The target was a putative quinol monooxygenase from Alphaproteobacteria, or possibly one domain of it.

Target sequence: MVSLMAIIRCKPGSVETVLGALLAVGDYVKAHEAGTLDYVVIRSTDDPSILITQERFADAAAMTAHNDGDGSKAFFSATIGLLGEVTVHVGDVVNAVSAKR

The site combined a helical surface with neighbouring strands and loops. The binder was a nanobody, numbered here sequentially rather than by an antibody scheme.

Starting sequence: QVQLAETGGGLVQPGGARTLSCAASESISLFPYTGWYRQAPGKPRELVAEINLLLVPKYGDSLKGRFTISRDNAANTVNLQMNNLAPEDTALYYCNAIRVDDDEEEDYWGQGTQVTVSS

The predicted pose of the binder on its target:
């Protein structure tokens, strides 16, 4: 299992548009991407211009299919010129624990 | 319209390292996908590495772990660090940038920089 975390600083005035585009990726994931196991969109409470994604994939091939797929292409098209600094970390899932349910 | 200029090629010893750099004439933030391809004589052009607008990399099958792609938006460059080079890595290396406009992809290519690993 492979995990990706993206930290996206949106340009001034762009955060709602970028957020909408991230939510549209989530809709695409739900409809088309069985290999994308989790897709979480987070808005930073300390800096509302920062959006974060936490993503989990069955394997590296599933991550590639997501990043090269039509959902991601639509996101890039919708957000051209709207993103400031972006930081991404990709890693193997070492452990996952849920305390309830 | 974007012009891509590769640098960093040359002759290298087996086991050696090289960093290739690609400078773009327009902001690389306009290109959802940027990357490096290579072509050895008599072979088809193949993917070496690609990095998207969110800085997520993708590598050619046998190149993972030896090669690292990075994108420097401030310097407006796409860089390829190549380690542990072997004669099989001898090729003309091309910078590539892809614009995506409403389901249409448009590829832009540099002229290439030669990397030669001595046997």
């Amino acid at each position: 299992m492979v995990s990706l975390m993206a930290i996206i600083r949106c340009k001034p005035g762009s955060v709602e548009t970028v957020l909408g585009a991230l939510l549209a990726v989530g809709d695409y994931v739900k409809a088309h991407e069985a290999g994308t196991l989790d897709y979480v969109v987070i808005r930073s409470t300390d800096d509302p211009s920062i959006l974060i994604t936490q993503e989990r994939f069955a394997d590296a091939a599933a991550m590639t299919a997501h990043n090269d797929g039509d959902g991601s292409k639509a996101f890039f098209s919708a957000t051209i010129g709207l993103l400031g600094e972006v930081t991404v970390h990709v890693g193997d899932v070492v452990n996952a624990v849920s305390a309830k349910r | 319209q974007v012009q891509l200029a590769e640098t960093g090629g040359g002759l290298v010893q087996p086991g050696g390292a090289r960093t290739l750099s690609c400078a773009a004439s327009e902001s690389i933030s306009l290109f959802p996908y940027t990357g490096w391809y290579r072509q050895a004589p008599g072979k088809p052009r193949e993917l070496v590495a690609e990095i998207n607008l969110l800085l997520v990399p993708k590598y050619g099958d046998s190149l993972k772990g030896r090669f690292t792609i990075s994108r420097d938006n401030a310097a407006n460059t796409v860089n390829l660090q190549m380690n542990n080079l072997a004669p099989e890595d001898t090729a003309l290396y091309y910078c590539n940038a892809i614009r995506v406009d409403d389901d249409e992809e448009e590829d832009y290519w540099g002229q290439g920089t030669q990397v030669t690993v001595s046997s």

On the target, the helical surface presented Asn67, Asp68, Lys73, Phe75, Phe76 and Ser77, the strands Leu4, Ile8, Val86 and Val88, and the loops Ile80 and Leu83. All structures and binding outcomes here were predictions, with no affinity measurements behind them. Each candidate was made from, and compared with, the best design so far, called the reference. Mutated residues are always the binder's, and the partners they touch are the target's.

The first candidate combined L30E, L54F and E105N. Leu30 in CDR1 had grazed Ile80, Leu54 in CDR2 had packed against Ile8, Phe75, Phe76 and Val86, and Glu105 in CDR3 had formed a salt bridge with Lys73. It ranked lower than the start and could not be docked with confidence. Crowding of the hydrophobic pocket or loss of the charge pair may have contributed.

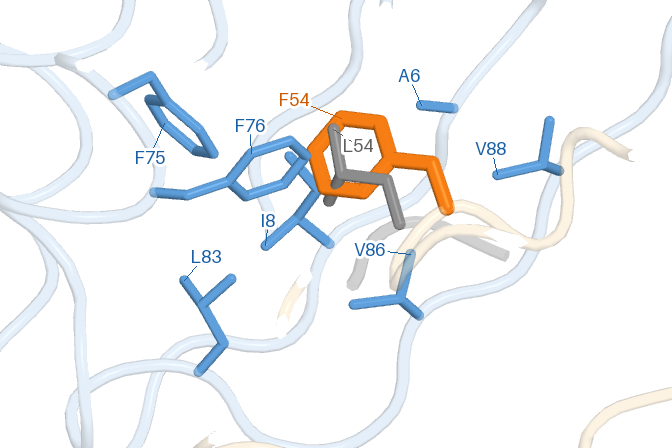
L54F, with the old side chain gray, the new one orange, and target residues including Ile8, Phe75, Phe76 and Val86 blue. Here and below, any dashes link polar atoms that lie close in one sampled model; some don't hold up in repeat predictions, and the text doesn't count them.

Next came L30I and P32A in CDR1, where Leu30 had brushed Ile80 and Pro32 had rested on Phe76 and Ile80. The pair was predicted to strengthen binding greatly and became the reference. Ile30 still only brushed Ile80, Ala32 kept Phe76 alone, and the binder's Leu55 gained contact with Val86. These modest changes hardly explained the gain, although removing proline may have let the loop settle better.

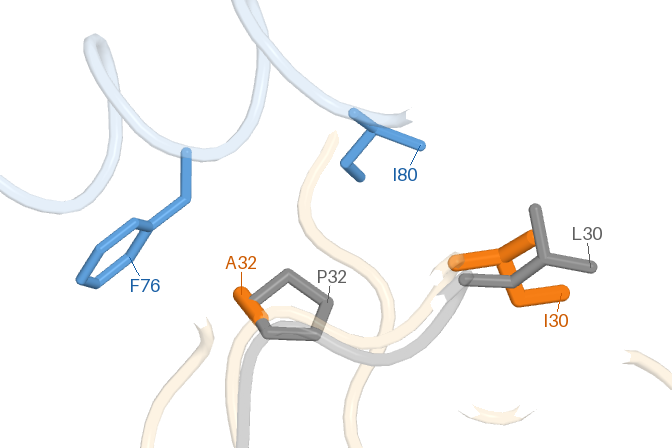
P32A and L30I beside the target's Phe76 and Ile80.

V56Y and D102L replaced a CDR2 valine lying against Leu4 and Val88 and a CDR3 aspartate just reaching Ser77. This candidate scored far below the reference. Its placement was uncertain, perhaps because tyrosine was too large for the space against the target's strands.

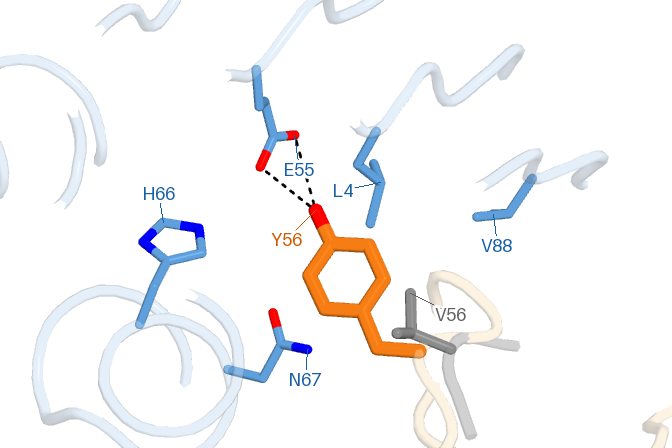
V56Y near the target's Leu4, Asn67 and Val88.

Y33R, L54K and L55I were tried together. Tyr33 in CDR1 had hydrogen-bonded to the Asn67 backbone and packed on Lys73 and Phe76, Leu54 had occupied its pocket, and Leu55 had touched Val86. Binding was predicted to weaken sharply, and no reliable complex emerged. Lysine would bring charge into a nonpolar pocket, and arginine might repel the target's Lys73.

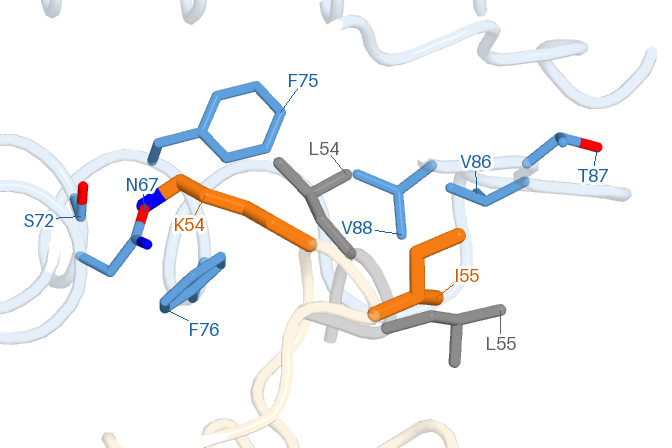
L54K and L55I laid onto the earlier design's pose, near the target's Phe75, Phe76 and Val86.

Another candidate carried L54Y, L55Q and K58H, altering the pocket leucine, its neighbour on Val86, and the CDR2 lysine paired with Asp68. It ranked much lower, with no dependable pose. Polar groups probably suited the hydrophobic patch poorly, and histidine, being mostly neutral, would not readily replace the salt bridge.

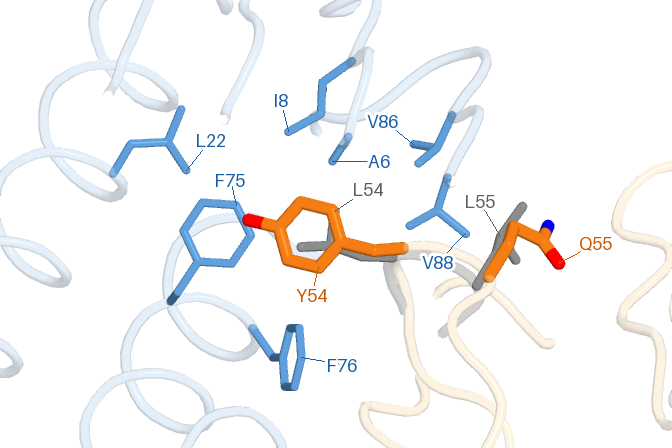
L54Y and L55Q laid onto the earlier design's pose, near the target's Ile8, Phe75, Phe76 and Val86.

Y33D and E105Q changed two neighbours of the target's Lys73: the tyrosine that also touched Asn67 and Phe76, and the salt-bridging glutamate. The result scored well below the reference, and its orientation was unresolved. The likely costs were the missing aromatic ring and the neutralised charge pair.

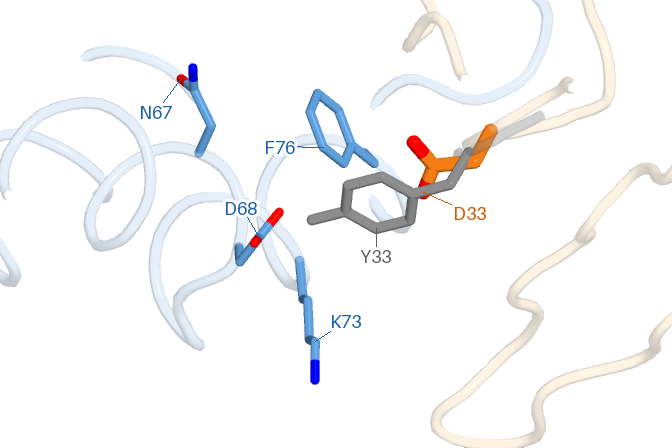
Y33D among the target's Asn67, Asp68, Lys73 and Phe76.

I30L restored the original residue at the light Ile80 contact, while L53F replaced a CDR2 leucine resting on Phe76 and Leu83. The candidate ranked about level and was not kept. Phe53 packed on Phe75 and Phe76, and the binder's Tyr33 and Val100 gained Asp68 and Phe76 respectively. However, its Tyr33 and Asn52 lost Phe76 and its Leu54 lost Ile8, so gains and losses may have cancelled.

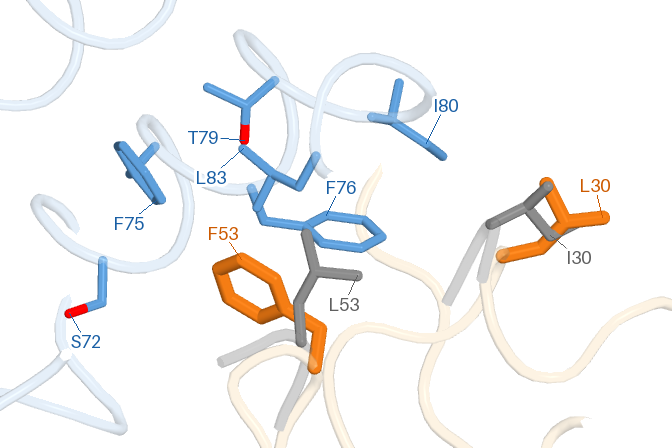
L53F and I30L near the target's Phe75, Phe76, Ile80 and Leu83.

The next mutations were Y33F, P57K and V100I. Tyr33 had contacted Asn67, Lys73 and Phe76, Pro57 in CDR2 had lacked a steady partner, and Val100 in CDR3 had leaned on Lys73. This candidate scored above the reference and replaced it. Phe33 kept its packing without the Asn67 hydrogen bond, Ile100 stayed on Lys73, Lys57 found no lasting contact, and the binder's Val56 lost Val88. The hydroxyl at position 33 thus seemed dispensable, but the contacts did not show which mutation helped.

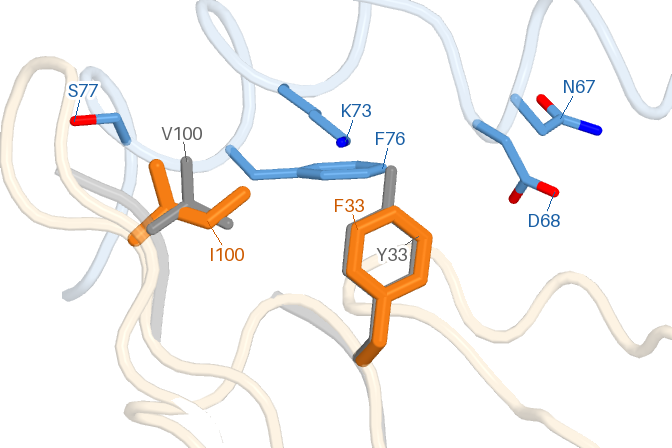
Y33F and V100I near the target's Asn67, Lys73, Phe76 and Ser77.

N52T, L54W, L55Y and D101A followed. In CDR2, Asn52 had lain on Phe76, Leu54 in the pocket and Leu55 on Val86, while Asp101 in CDR3 had skimmed Ser77. The set was predicted to weaken binding severely and gave no trustworthy pose. Two large rings plausibly overfilled the space the leucines had occupied.

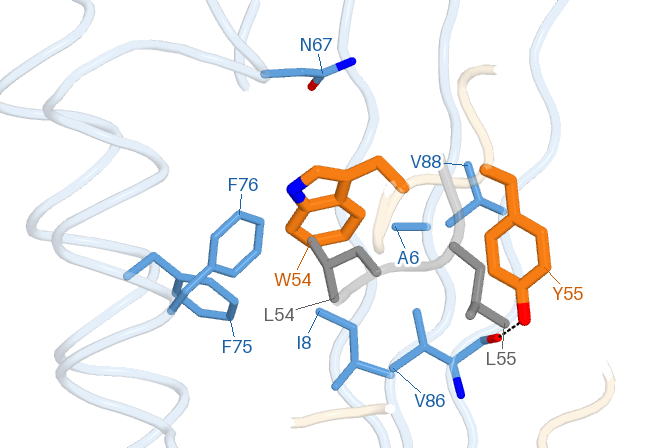
L54W and L55Y near the target's Ile8, Phe75, Phe76 and Val86.

In CDR3, R99L and D102G replaced an arginine with no steady contact and an aspartate whose backbone hydrogen-bonded to Ser77. Predicted binding was essentially unchanged, and the reference stayed. Leu99 grazed Ile80, and the binder's Ile30 now packed on that residue. Gly102 preserved the hydrogen bond, as expected for an interaction needing no side chain.

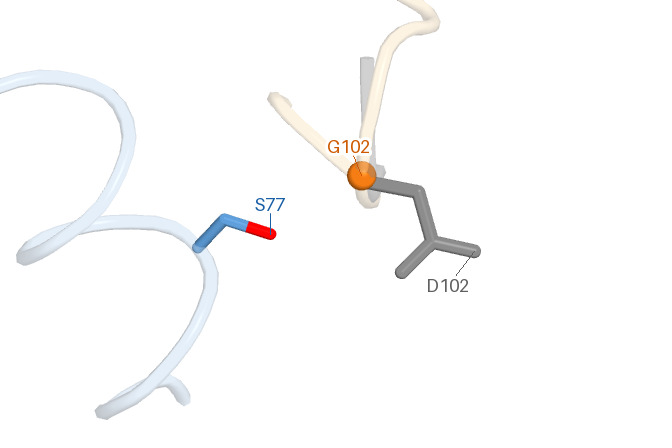
D102G beside the target's Ser77.

A32V, L55T and I100L altered residues packed on Phe76, Val86 and Lys73 respectively. The candidate ranked far lower. Val32 and Leu100 kept their partners, but Thr55 only brushed Val86 and Val88. The binder's Val56 regained Val88, while its Asp102 lost the bond to Ser77. Looser packing and that lost bond may have been responsible.

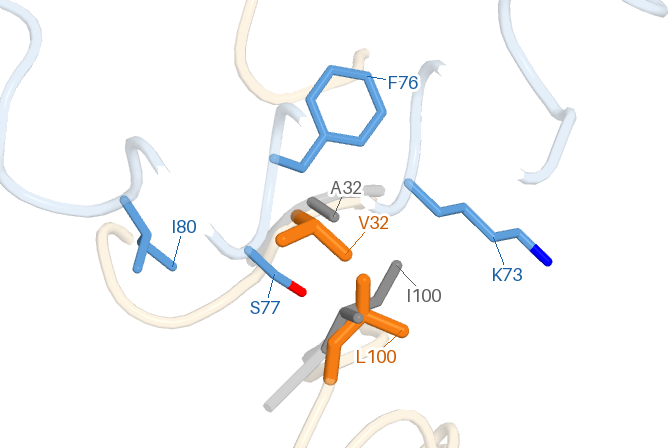
I100L and A32V near the target's Lys73, Phe76, Ser77 and Ile80.

L54E and E105D changed the pocket leucine and shortened the glutamate paired with Lys73. Predicted binding weakened greatly, and the nanobody had no well-defined placement. Burying a carboxylate among nonpolar side chains would be costly, and aspartate may also have fallen short of the lysine.

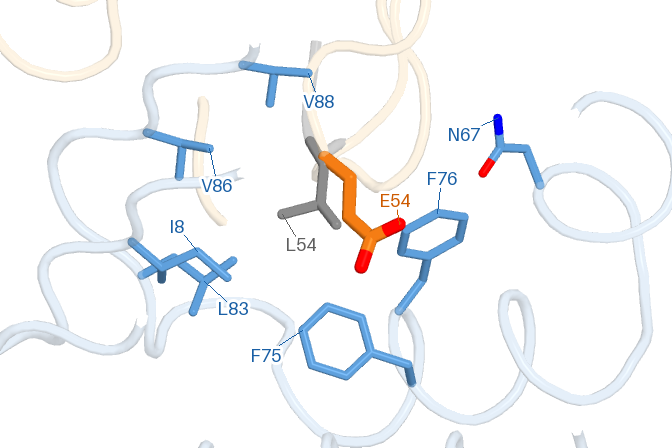
L54E among the target's Ile8, Phe75, Phe76 and Val86.

E50H and D102Q replaced a CDR2 glutamate close to the like-charged Asp68 and the aspartate whose backbone held Ser77. This candidate scored on a par with the reference and was set aside. His50 hydrogen-bonded to Asp68, Gln102 kept the backbone bond, and the binder's Val56 and Lys58 packed on Asn67 and Thr64 respectively. Lys58 lost its salt bridge, though, which may have offset any relief from repulsion.

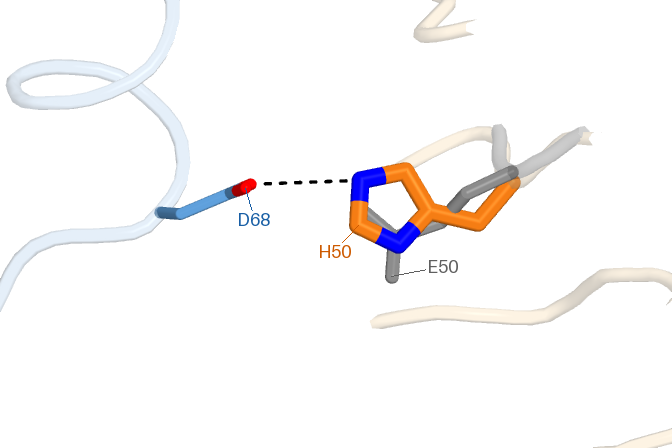
E50H beside the target's Asp68.

F33L and L54I exchanged the ring on Lys73 and Phe76 and the pocket leucine for other hydrophobic residues. The pair ranked much lower and yielded no convincing complex. Hydrophobicity alone was evidently insufficient, suggesting that shape mattered at one or both positions.

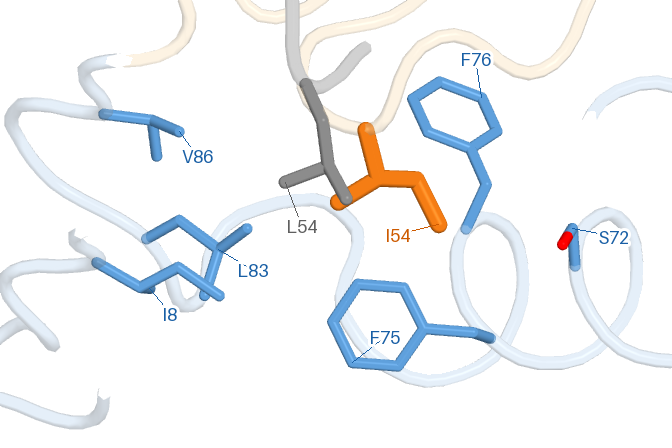
L54I among the target's Ile8, Phe75, Phe76 and Val86.

R99L and D102G returned alongside D101T and E104V, all in CDR3. Arg99 and Glu104 had lacked steady partners, Asp101 had skimmed Ser77, and the Asp102 backbone had bonded to it. The combination was predicted to strengthen binding and became the reference. Leu99 grazed Ile80, Thr101 grazed Ser77 and Ile80, Gly102 kept the bond, Val104 made no steady contact, and the binder's Ile30 packed on Ile80. Since R99L and D102G alone had been neutral, the gain apparently required D101T, E104V or both, perhaps by reducing the loop's negative charge.

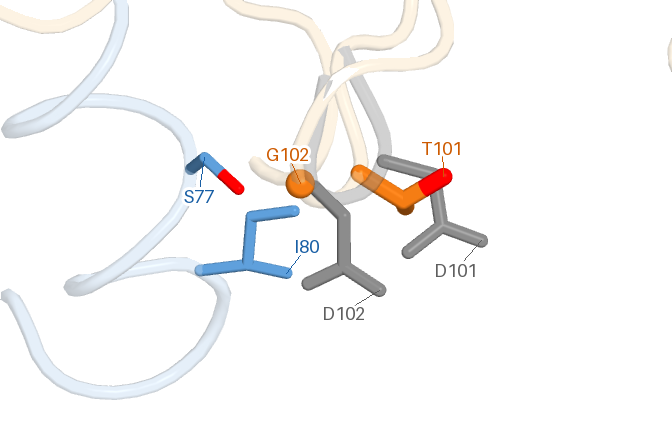
D102G and D101T near the target's Ser77 and Ile80.

A32V and F33W enlarged two CDR1 residues that had both packed on Phe76, with Phe33 also on Lys73. The candidate scored far below the reference and could not be placed reliably. There may have been too little room against the target's helix.

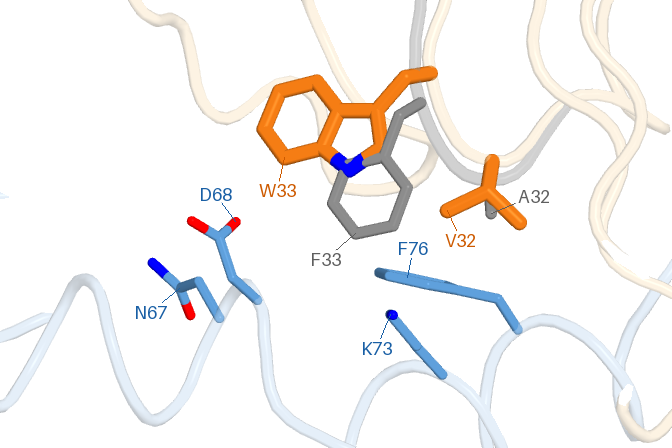
F33W and A32V near the target's Asn67, Lys73 and Phe76.

I30F, A32V, L55V and L99M were then combined. Ile30 had packed on Ile80, Ala32 on Phe76 and Leu55 on Val86, while Leu99 had lightly touched Ile80. The set was predicted to weaken binding substantially. Val32 and Val55 kept their partners, but Phe30 only grazed Ile80 and Met99 lost it. Elsewhere, the binder's Leu53, Val56 and Ile100 gained Ile80, Val88 and Ser77 respectively, while its Glu105 stopped packing on Lys73. These exchanges did not clearly explain the drop, though every candidate containing Val32 ranked far lower.

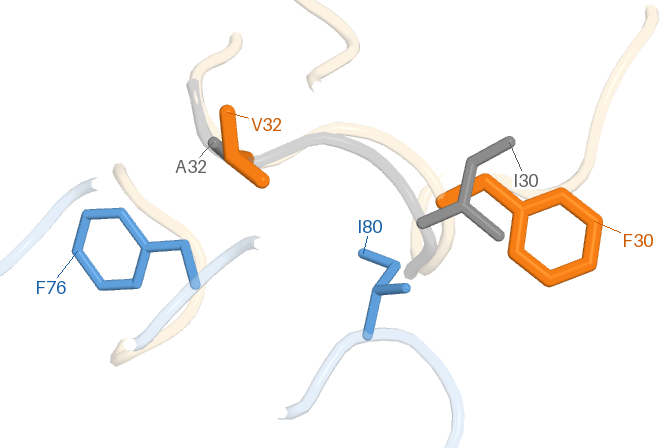
A32V and I30F beside the target's Phe76 and Ile80.

The best design overall carried L30I, P32A, Y33F, P57K, R99L, V100I, D101T, D102G and E104V. It ranked far higher than the start and had a confidently predicted interface.

Final sequence: QVQLAETGGGLVQPGGARTLSCAASESISIFAFTGWYRQAPGKPRELVAEINLLLVKKYGDSLKGRFTISRDNAANTVNLQMNNLAPEDTALYYCNAILITGDVEEDYWGQGTQVTVSS

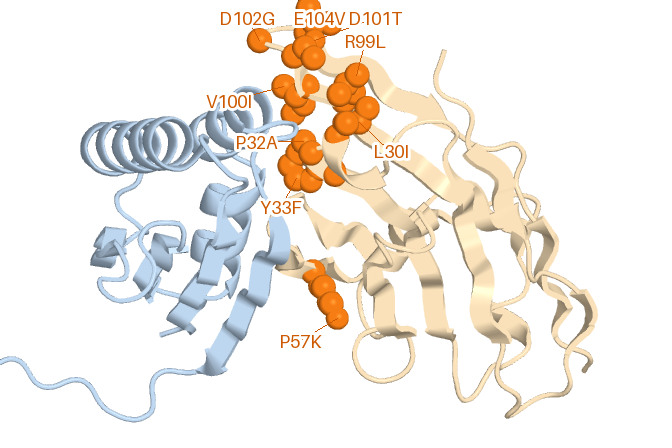
The final complex, with the target pale blue, the binder pale orange and side chains that differ from the start as orange spheres.

The predictions favored a closely fitted hydrophobic surface around the target's Phe76. On the binder, that meant a small Ala32, a phenyl ring at 33, Leu54 in the pocket formed by Ile8, Phe75, Phe76 and Val86, and aliphatic residues at 30, 53, 55, 56 and 100. At the rim, the favored designs kept the binder's Lys58 and Glu105 paired with the target's Asp68 and Lys73. The backbone at binder positions 100 and 102 held the target's Ser77, and 102 tolerated aspartate, glutamine or glycine. Every candidate that replaced Leu54 or Glu105, put valine at 32, or put a charge, leucine or tryptophan at 33 ranked lower. The predictions therefore argued for avoiding those changes, although none was tested alone.